Researcher: The target is a carrier domain-containing protein from Actinomycetes, possibly just one domain of it.

Target sequence: MTDLDRTTILSKLNDYVVAELLDGKDVEQFDTTTPLLDWGLLNSIETARLVAFVRQELGVRVPPTDMVKKHFQNLESIADLLLSLQDSSG

The starting design is a 93-residue minibinder: NKKKKRKLTKKERKRRRRALRRFSRFFDAIKKIINETDDDEDDLEAAFELYEEARELLRAAEADGGSKALDQLLVVLDAMGEEIERRLRRARQ

Structure prediction before any mutation:
Amino acid sequence: MTDLDRTTILSKLNDYVVAELLDGKDVEQFDTTTPLLDWGLLNSIETARLVAFVRQELGVRVPPTDMVKKHFQNLESIADLLLSLQDSSG
Amino acid sequence: NKKKKRKLTKKERKRRRRALRRFSRFFDAIKKIINETDDDEDDLEAAFELYEEARELLRAAEADGGSKALDQLLVVLDAMGEEIERRLRRARQ
């Protein structure tokens, strides 16, 4: 089993966020550059849920020290973090 | 027969909202300590106490009825607890 690539990570993140975190929210167009934090689409609880999803479904452990705003601005930033974590630990 | 979705009562929803709001405060406090400390033992002990409080809060909230959201929060919280314990062991050597 090998590391997930960036495209696969983005697809899985998008599917989870749309299905589970944006449910019931009025978001017309959502893509990987949508500013999650600036638009209030991702609060502390939703961020924790996303990290749990990533650990359980993508196999990437996000350390608490990486749960900071610069990494969670949008799906692109999150994917970059996950790729970095796959490369440095496993 | 189709799977029936159990809805929480109004009282149960209010308790869950309150629990999640309290959890969010503990969660943010733990993150702040972890991100700002230089592995100071007193800081890490304070973070661990907050983790224990937050965990009891989630467990109590699950007693009213579990949910996927609560399970996910517990997973992340326990990961934070493991991180704090690991750093404490290093600091005490």

How does it sit on the target?

Modeller: The structures and effects on binding are all computed, and none is measured. In the binder's first helix, Phe23 and Ser24 rest on target Ile45, Phe27 lies against target Ala48 and Met67, and Asp28 hydrogen-bonds to target Ser44. In its third helix, Gln72 hydrogen-bonds to target Tyr16 and Arg49, Val75 and Val76 meet the surface around target Ala52, and Lys68 and Glu82 form salt bridges with target Glu20 and Arg61, respectively.

Researcher: The first round changes binder Ala79 to Met, in the third helix. What happens?

Modeller: The alanine only grazes target Arg55. The substitution is predicted to strengthen binding greatly and gives the best design so far. Met79 lies against target Arg61, although binder Phe27 loses contact with target Met67. The longer, flexible side chain probably covers surface that alanine cannot reach.

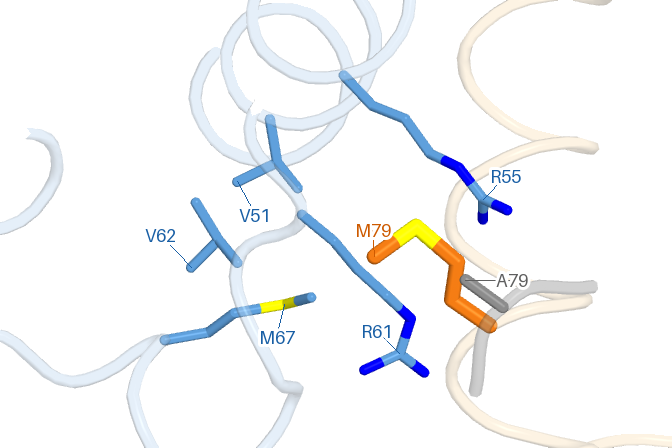
Binder Ala79 to Met, with the old side chain in gray, the new one in orange, and target Val51, Arg55, Arg61, Val62 and Met67 in blue. The close-ups each come from a single predicted structure, whose polar contacts are dashed; the text counts only contacts that most of the models share.

Researcher: What about binder Val76 to Asn, a turn earlier?

Modeller: Val76 nestles among target Ala48, Val51, Ala52 and Met67. Predicted affinity decreases sharply, so valine stays. No reliable bound arrangement emerges for the variant. A likely reason is that a polar amide would give up water on this nonpolar patch without finding hydrogen-bond partners.

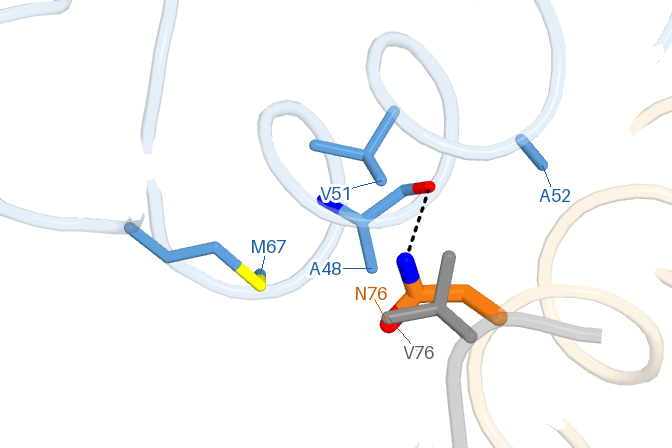
Binder Val76 to Asn, with target Ala48, Val51, Ala52 and Met67.

Researcher: And Ser24 to Ala, in the binder's first helix?

Modeller: Ser24 rests on target Ile45. Predicted binding is essentially unchanged, and serine is kept. Alanine makes the same contact, which suggests that the hydroxyl contributes little.

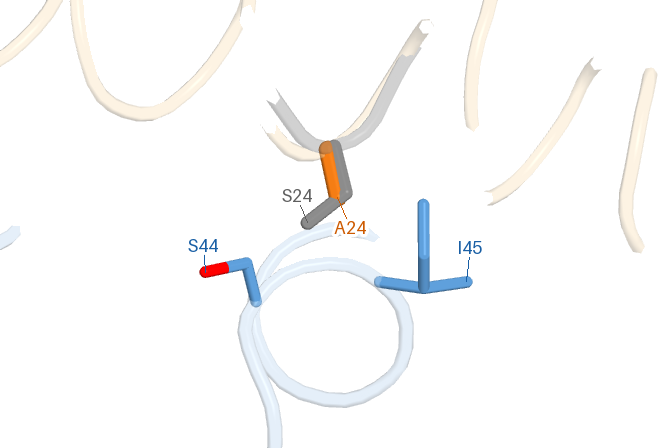
Binder Ser24 to Ala, beside target Ser44 and Ile45.

Researcher: Further along that helix, what does Lys31 to Leu do?

Modeller: In the best design so far, Lys31 only brushes target Met67. The variant is predicted to bind more tightly and is carried forward. Leu31 settles against target Pro64 and Met67, whose nonpolar side chains probably suit leucine better than a lysine with its charged tip.

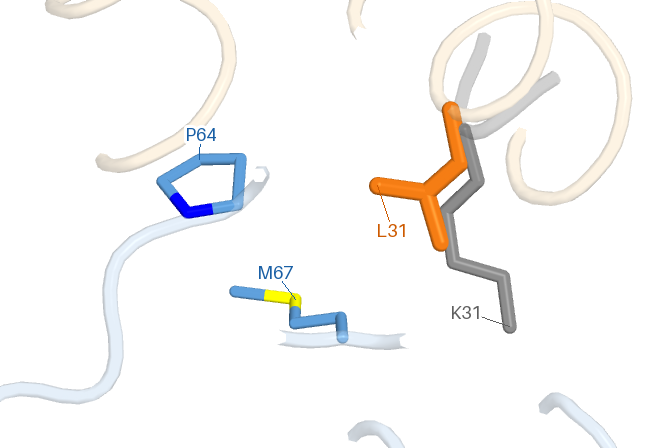
Binder Lys31 to Leu, with target Pro64 and Met67.

Researcher: How does Ala69 to Glu fare in the binder's third helix?

Modeller: Ala69 sits against target Arg49. The substitution is predicted to be tolerated, without a gain, so alanine remains. Glu69 keeps the contact and adds a salt bridge to that arginine. The cost of taking water away from the charges may cancel their attraction.

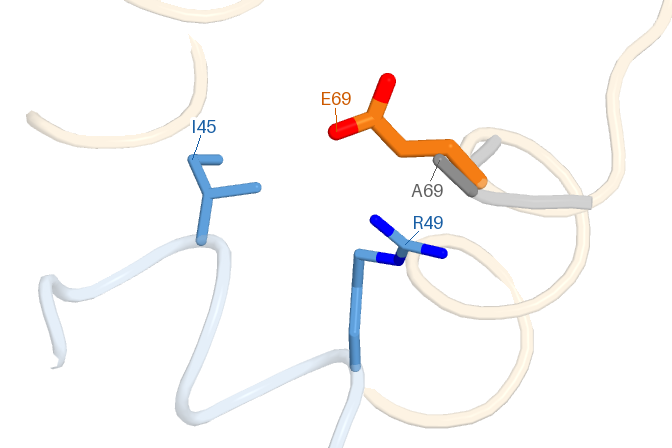
Binder Ala69 to Glu, near target Ile45 and Arg49.

Researcher: What follows from Phe27 to Tyr in the binder's first helix?

Modeller: Phe27 now contacts target Ser44 and Ala48. Predicted affinity stays about level, and phenylalanine is retained. Tyr27 holds those contacts and also reaches target Met67. The shared aromatic ring presumably does most of the work.

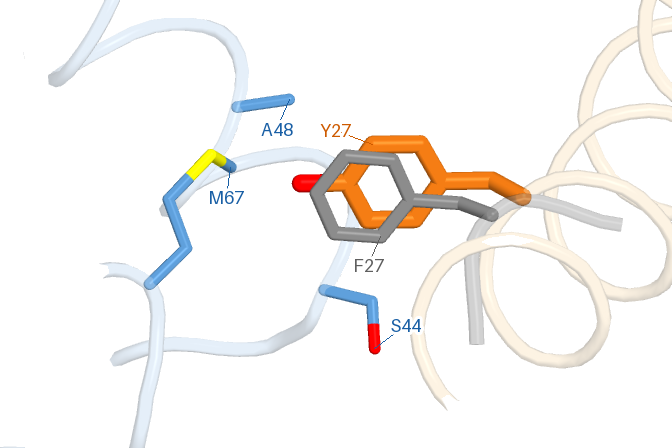
Binder Phe27 to Tyr, with target Ser44, Ala48 and Met67.

Researcher: Suppose binder Ser24 to Ala comes together with Phe27 to Asp.

Modeller: Ser24 touches target Ile45, and Phe27 covers target Ser44 and Ala48. The pair is predicted to be severely damaging and is dropped. Ala24 still meets Ile45, but Asp27 hardly reaches Ser44. Since Ala24 alone is neutral, aspartate is the likely cause: it replaces a broad ring with a short, charged group that is costly to bury.

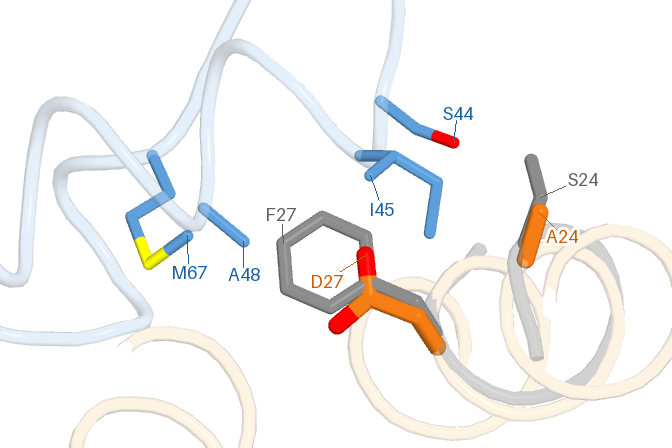
Binder Ser24 to Ala and Phe27 to Asp, with target Ser44, Ile45, Ala48 and Met67.

Researcher: What about Asn35 to His in the binder's first helix, with Glu83 to His in its third?

Modeller: Asn35 skims target Pro64, Thr65 and Val68, while Glu83 leans on Pro64. Predicted binding is improved, and both substitutions enter the best design so far. His35 hydrogen-bonds to the backbone of target Pro64 and lies against Thr65 and Val68, while His83 keeps the Pro64 contact. The closer fit at 35 may help, as may removing a negative charge at 83, but this round cannot separate them.

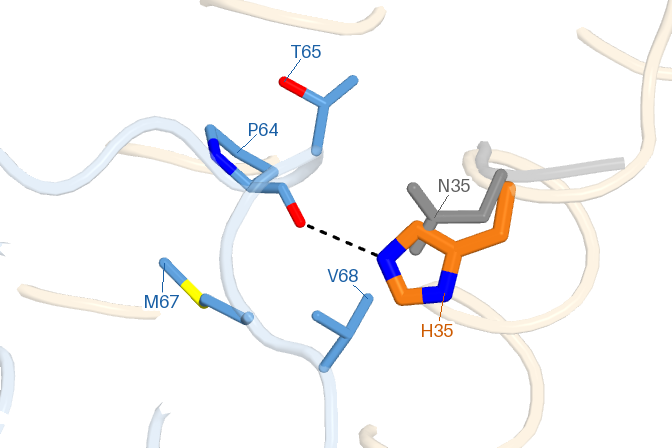
Binder Asn35 to His, with target Pro64, Thr65, Met67 and Val68.

Researcher: And if the binder then changes His35 to Ile?

Modeller: His35 has that backbone hydrogen bond and its contacts with target Thr65 and Val68. Predicted binding is about the same, so histidine stays. Ile35 retains only the Val68 contact. Either the hydrogen bond is worth little, or nonpolar contact makes up for it.

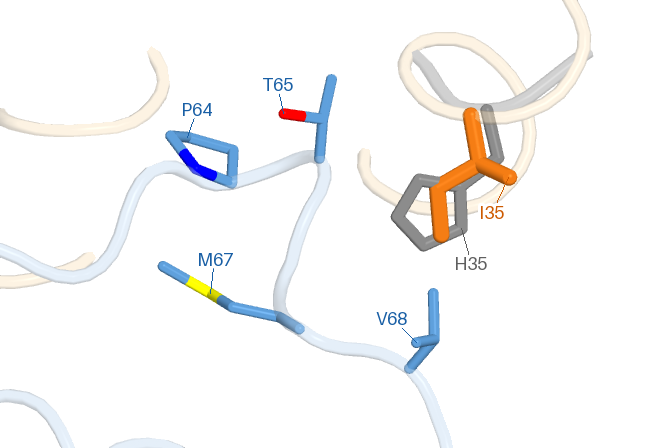
Binder His35 to Ile, beside target Pro64, Thr65, Met67 and Val68.

Researcher: How does the binder respond to Phe27 to Lys plus Ala69 to Gln?

Modeller: Phe27 lies on target Ser44 and Ala48, and Ala69 on target Arg49. Together the substitutions are predicted to weaken binding greatly, and neither is kept. The binder cannot be placed with confidence, so its new contacts are unknown. Trading the ring for a charge is a plausible cause, as with aspartate, but Gln69 may contribute.

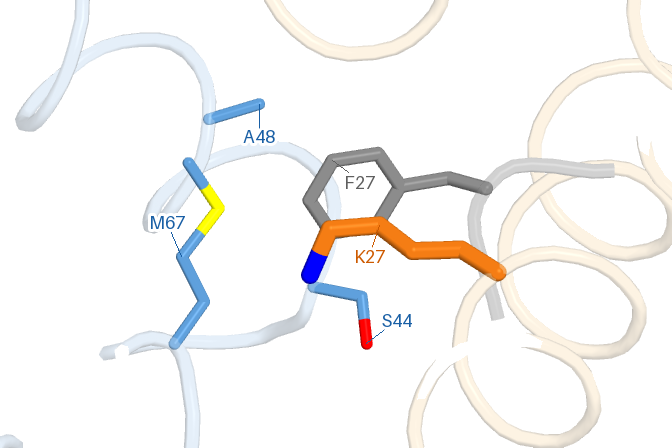
Binder Phe27 to Lys, with target Ser44, Ala48 and Met67.

Researcher: At the same positions, what about Phe27 to Leu with Ala69 to Trp?

Modeller: Again the ring starts on target Ser44 and Ala48, and the alanine on target Arg49. Predicted binding is much reduced, and the pair is discarded. Leu27 touches Ser44 but misses Ala48, and Trp69 lies against Arg49. Binder Lys68 loses its salt bridge to target Glu20, and binder Met79 loses target Val51. The bulky tryptophan may displace the third helix, though the smaller residue at 27 could also matter.

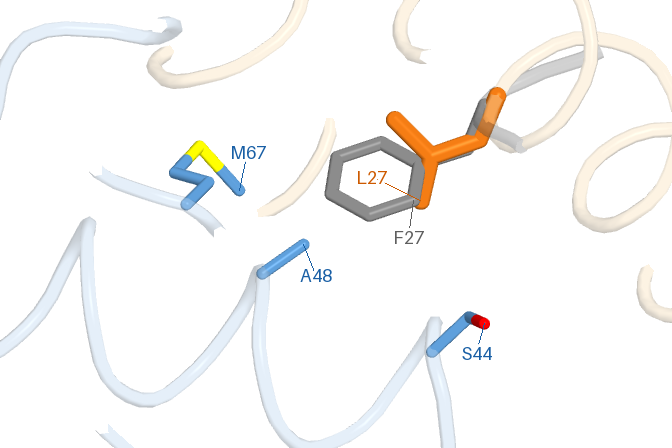
Binder Phe27 to Leu, near target Ser44, Ala48 and Met67.

Researcher: What does binder Leu31 to Phe do?

Modeller: Leu31 fits against target Pro64 and Met67. The variant is predicted to bind more weakly, so leucine remains. Phe31 keeps only Met67, while binder Ile34 loses target Pro64 and binder Met79 loses target Val51. The larger, rigid ring probably fits poorly and shifts its neighbours.

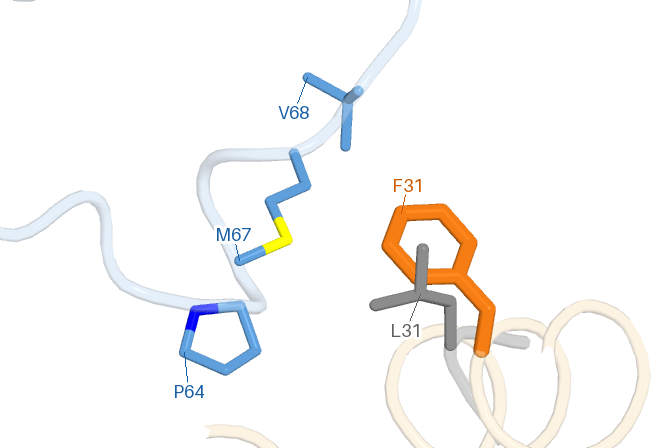
Binder Leu31 to Phe, with target Pro64, Met67 and Val68.

Researcher: And binder His35 to Ser?

Modeller: His35 bonds to the backbone of target Pro64 and touches Thr65 and Val68. Serine is predicted to be tolerated, though it is not adopted. It makes no stable target contact, while binder Ile34 picks up target Thr65. The histidine's contacts thus seem dispensable. Ile34 may compensate, or His83 may account for much of the earlier joint gain.

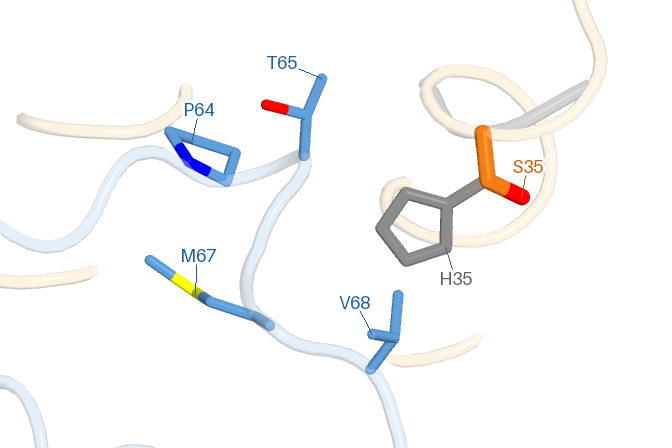
Binder His35 to Ser, with target Pro64, Thr65, Met67 and Val68.

Researcher: What happens when binder Phe27 to Leu is paired with Val75 to Trp, in the third helix?

Modeller: Phe27 meets target Ser44 and Ala48, and Val75 meets target Ala52. Predicted affinity holds roughly steady, and the best design so far stands. Leu27 again touches only Ser44, while Trp75 spans target Ala52 and Arg55. Binder Met79 trades target Val51 and Arg55 for Pro64. So leucine at 27 can be accommodated: either Trp75 offsets its cost, or Trp69 is the main problem in the other pairing.

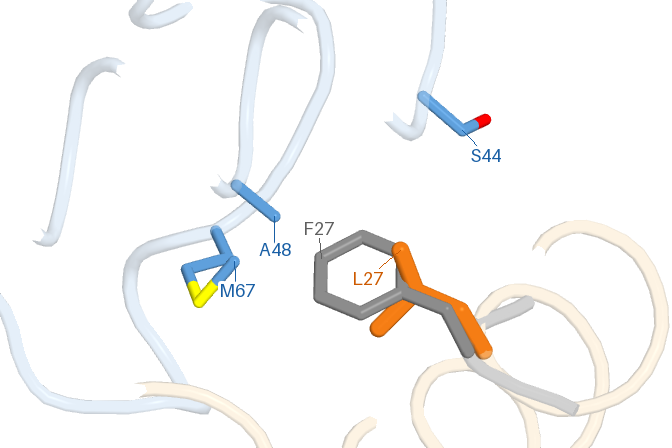
Binder Phe27 to Leu, with target Ser44, Ala48 and Met67.

Researcher: How about Lys68 to Tyr in the binder's third helix?

Modeller: Lys68 forms a salt bridge with target Glu20. Predicted binding is effectively unchanged, and lysine is kept. Tyr68 rests against Glu20, and binder Val75 gains contact with target Gln56. The salt bridge appears replaceable, perhaps because the new contacts are worth about as much.

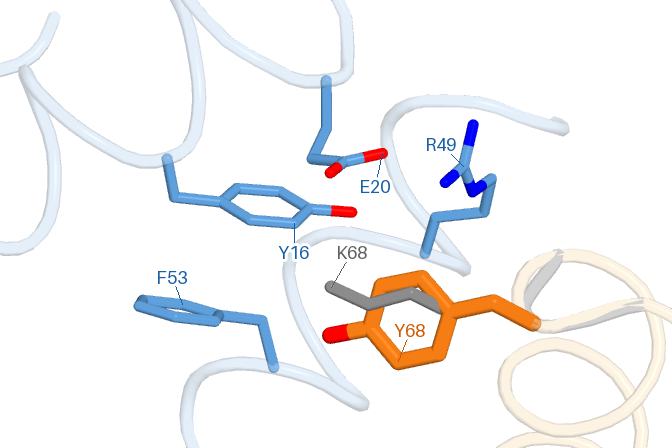
Binder Lys68 to Tyr, with target Tyr16, Glu20, Arg49 and Phe53.

Researcher: And Ser24 to Thr with Phe27 to Trp, in the binder's first helix?

Modeller: Ser24 contacts target Ile45, and Phe27 contacts target Ser44 and Ala48. The pair is predicted to be tolerated, with no clear advantage, and is not carried forward. Thr24 stays on Ile45, and Trp27 covers target Ala48 and Met67. Binder His35 gains a hydrogen bond to the Met67 backbone, but binder Leu31 and Ile34 lose target Pro64, and binder Met79 loses target Val51. These gains and losses may balance.

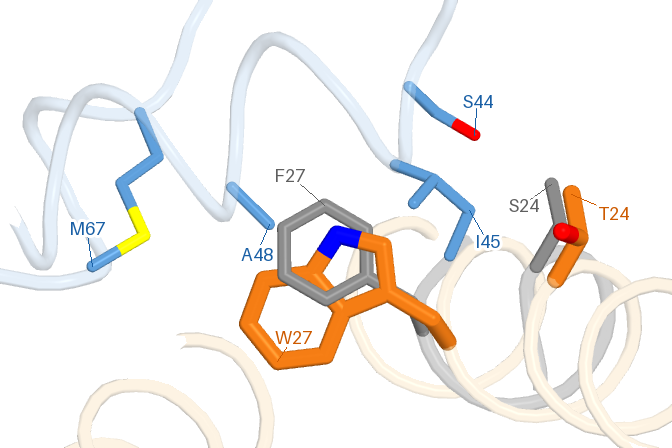
Binder Ser24 to Thr and Phe27 to Trp, with target Ser44, Ile45, Ala48 and Met67.

Researcher: Which design comes out best overall?

Modeller: The one combining Ala79 to Met, Lys31 to Leu, Asn35 to His and Glu83 to His. It is predicted to bind far more tightly than the start, and its interface is modelled with confidence.

Its sequence is: NKKKKRKLTKKERKRRRRALRRFSRFFDAILKIIHETDDDEDDLEAAFELYEEARELLRAAEADGGSKALDQLLVVLDMMGEHIERRLRRARQ

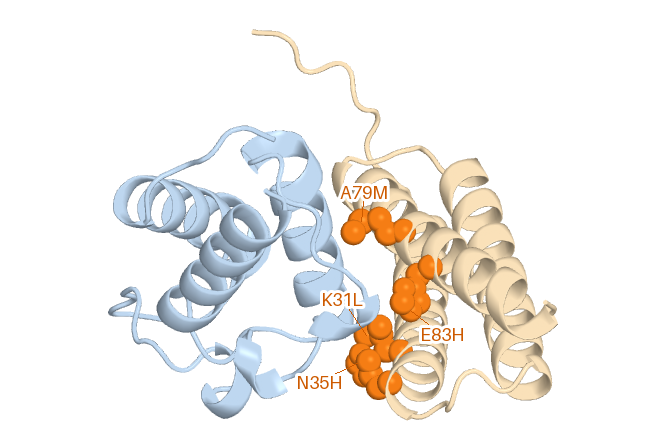
The whole final complex, with the target in pale blue, the binder in pale orange, and the side chains that differ from the start as orange spheres.

Researcher: So what does this target want from a binder?

Modeller: The predictions favor well-fitted nonpolar side chains over target Ala48, Val51, Pro64 and Met67. On the binder, that means valine at 76, leucine at 31 and methionine at 79, which in the final design lies against target Val51 and Arg55. An aromatic ring is the safest choice at 27: phenylalanine and tyrosine both serve, as does tryptophan alongside Thr24, while the result with leucine depends on the accompanying substitution. The histidines at 35 and 83 are predicted to be advantageous as a pair, although 35 also accepts isoleucine or serine.

Binder position 24 accepts several small residues, and neither adding a salt bridge at 69 nor replacing the one at 68 shifts predicted binding much. The predictions argue against a polar amide at 76, phenylalanine at 31, a charge at 27, and Leu27 combined with Trp69.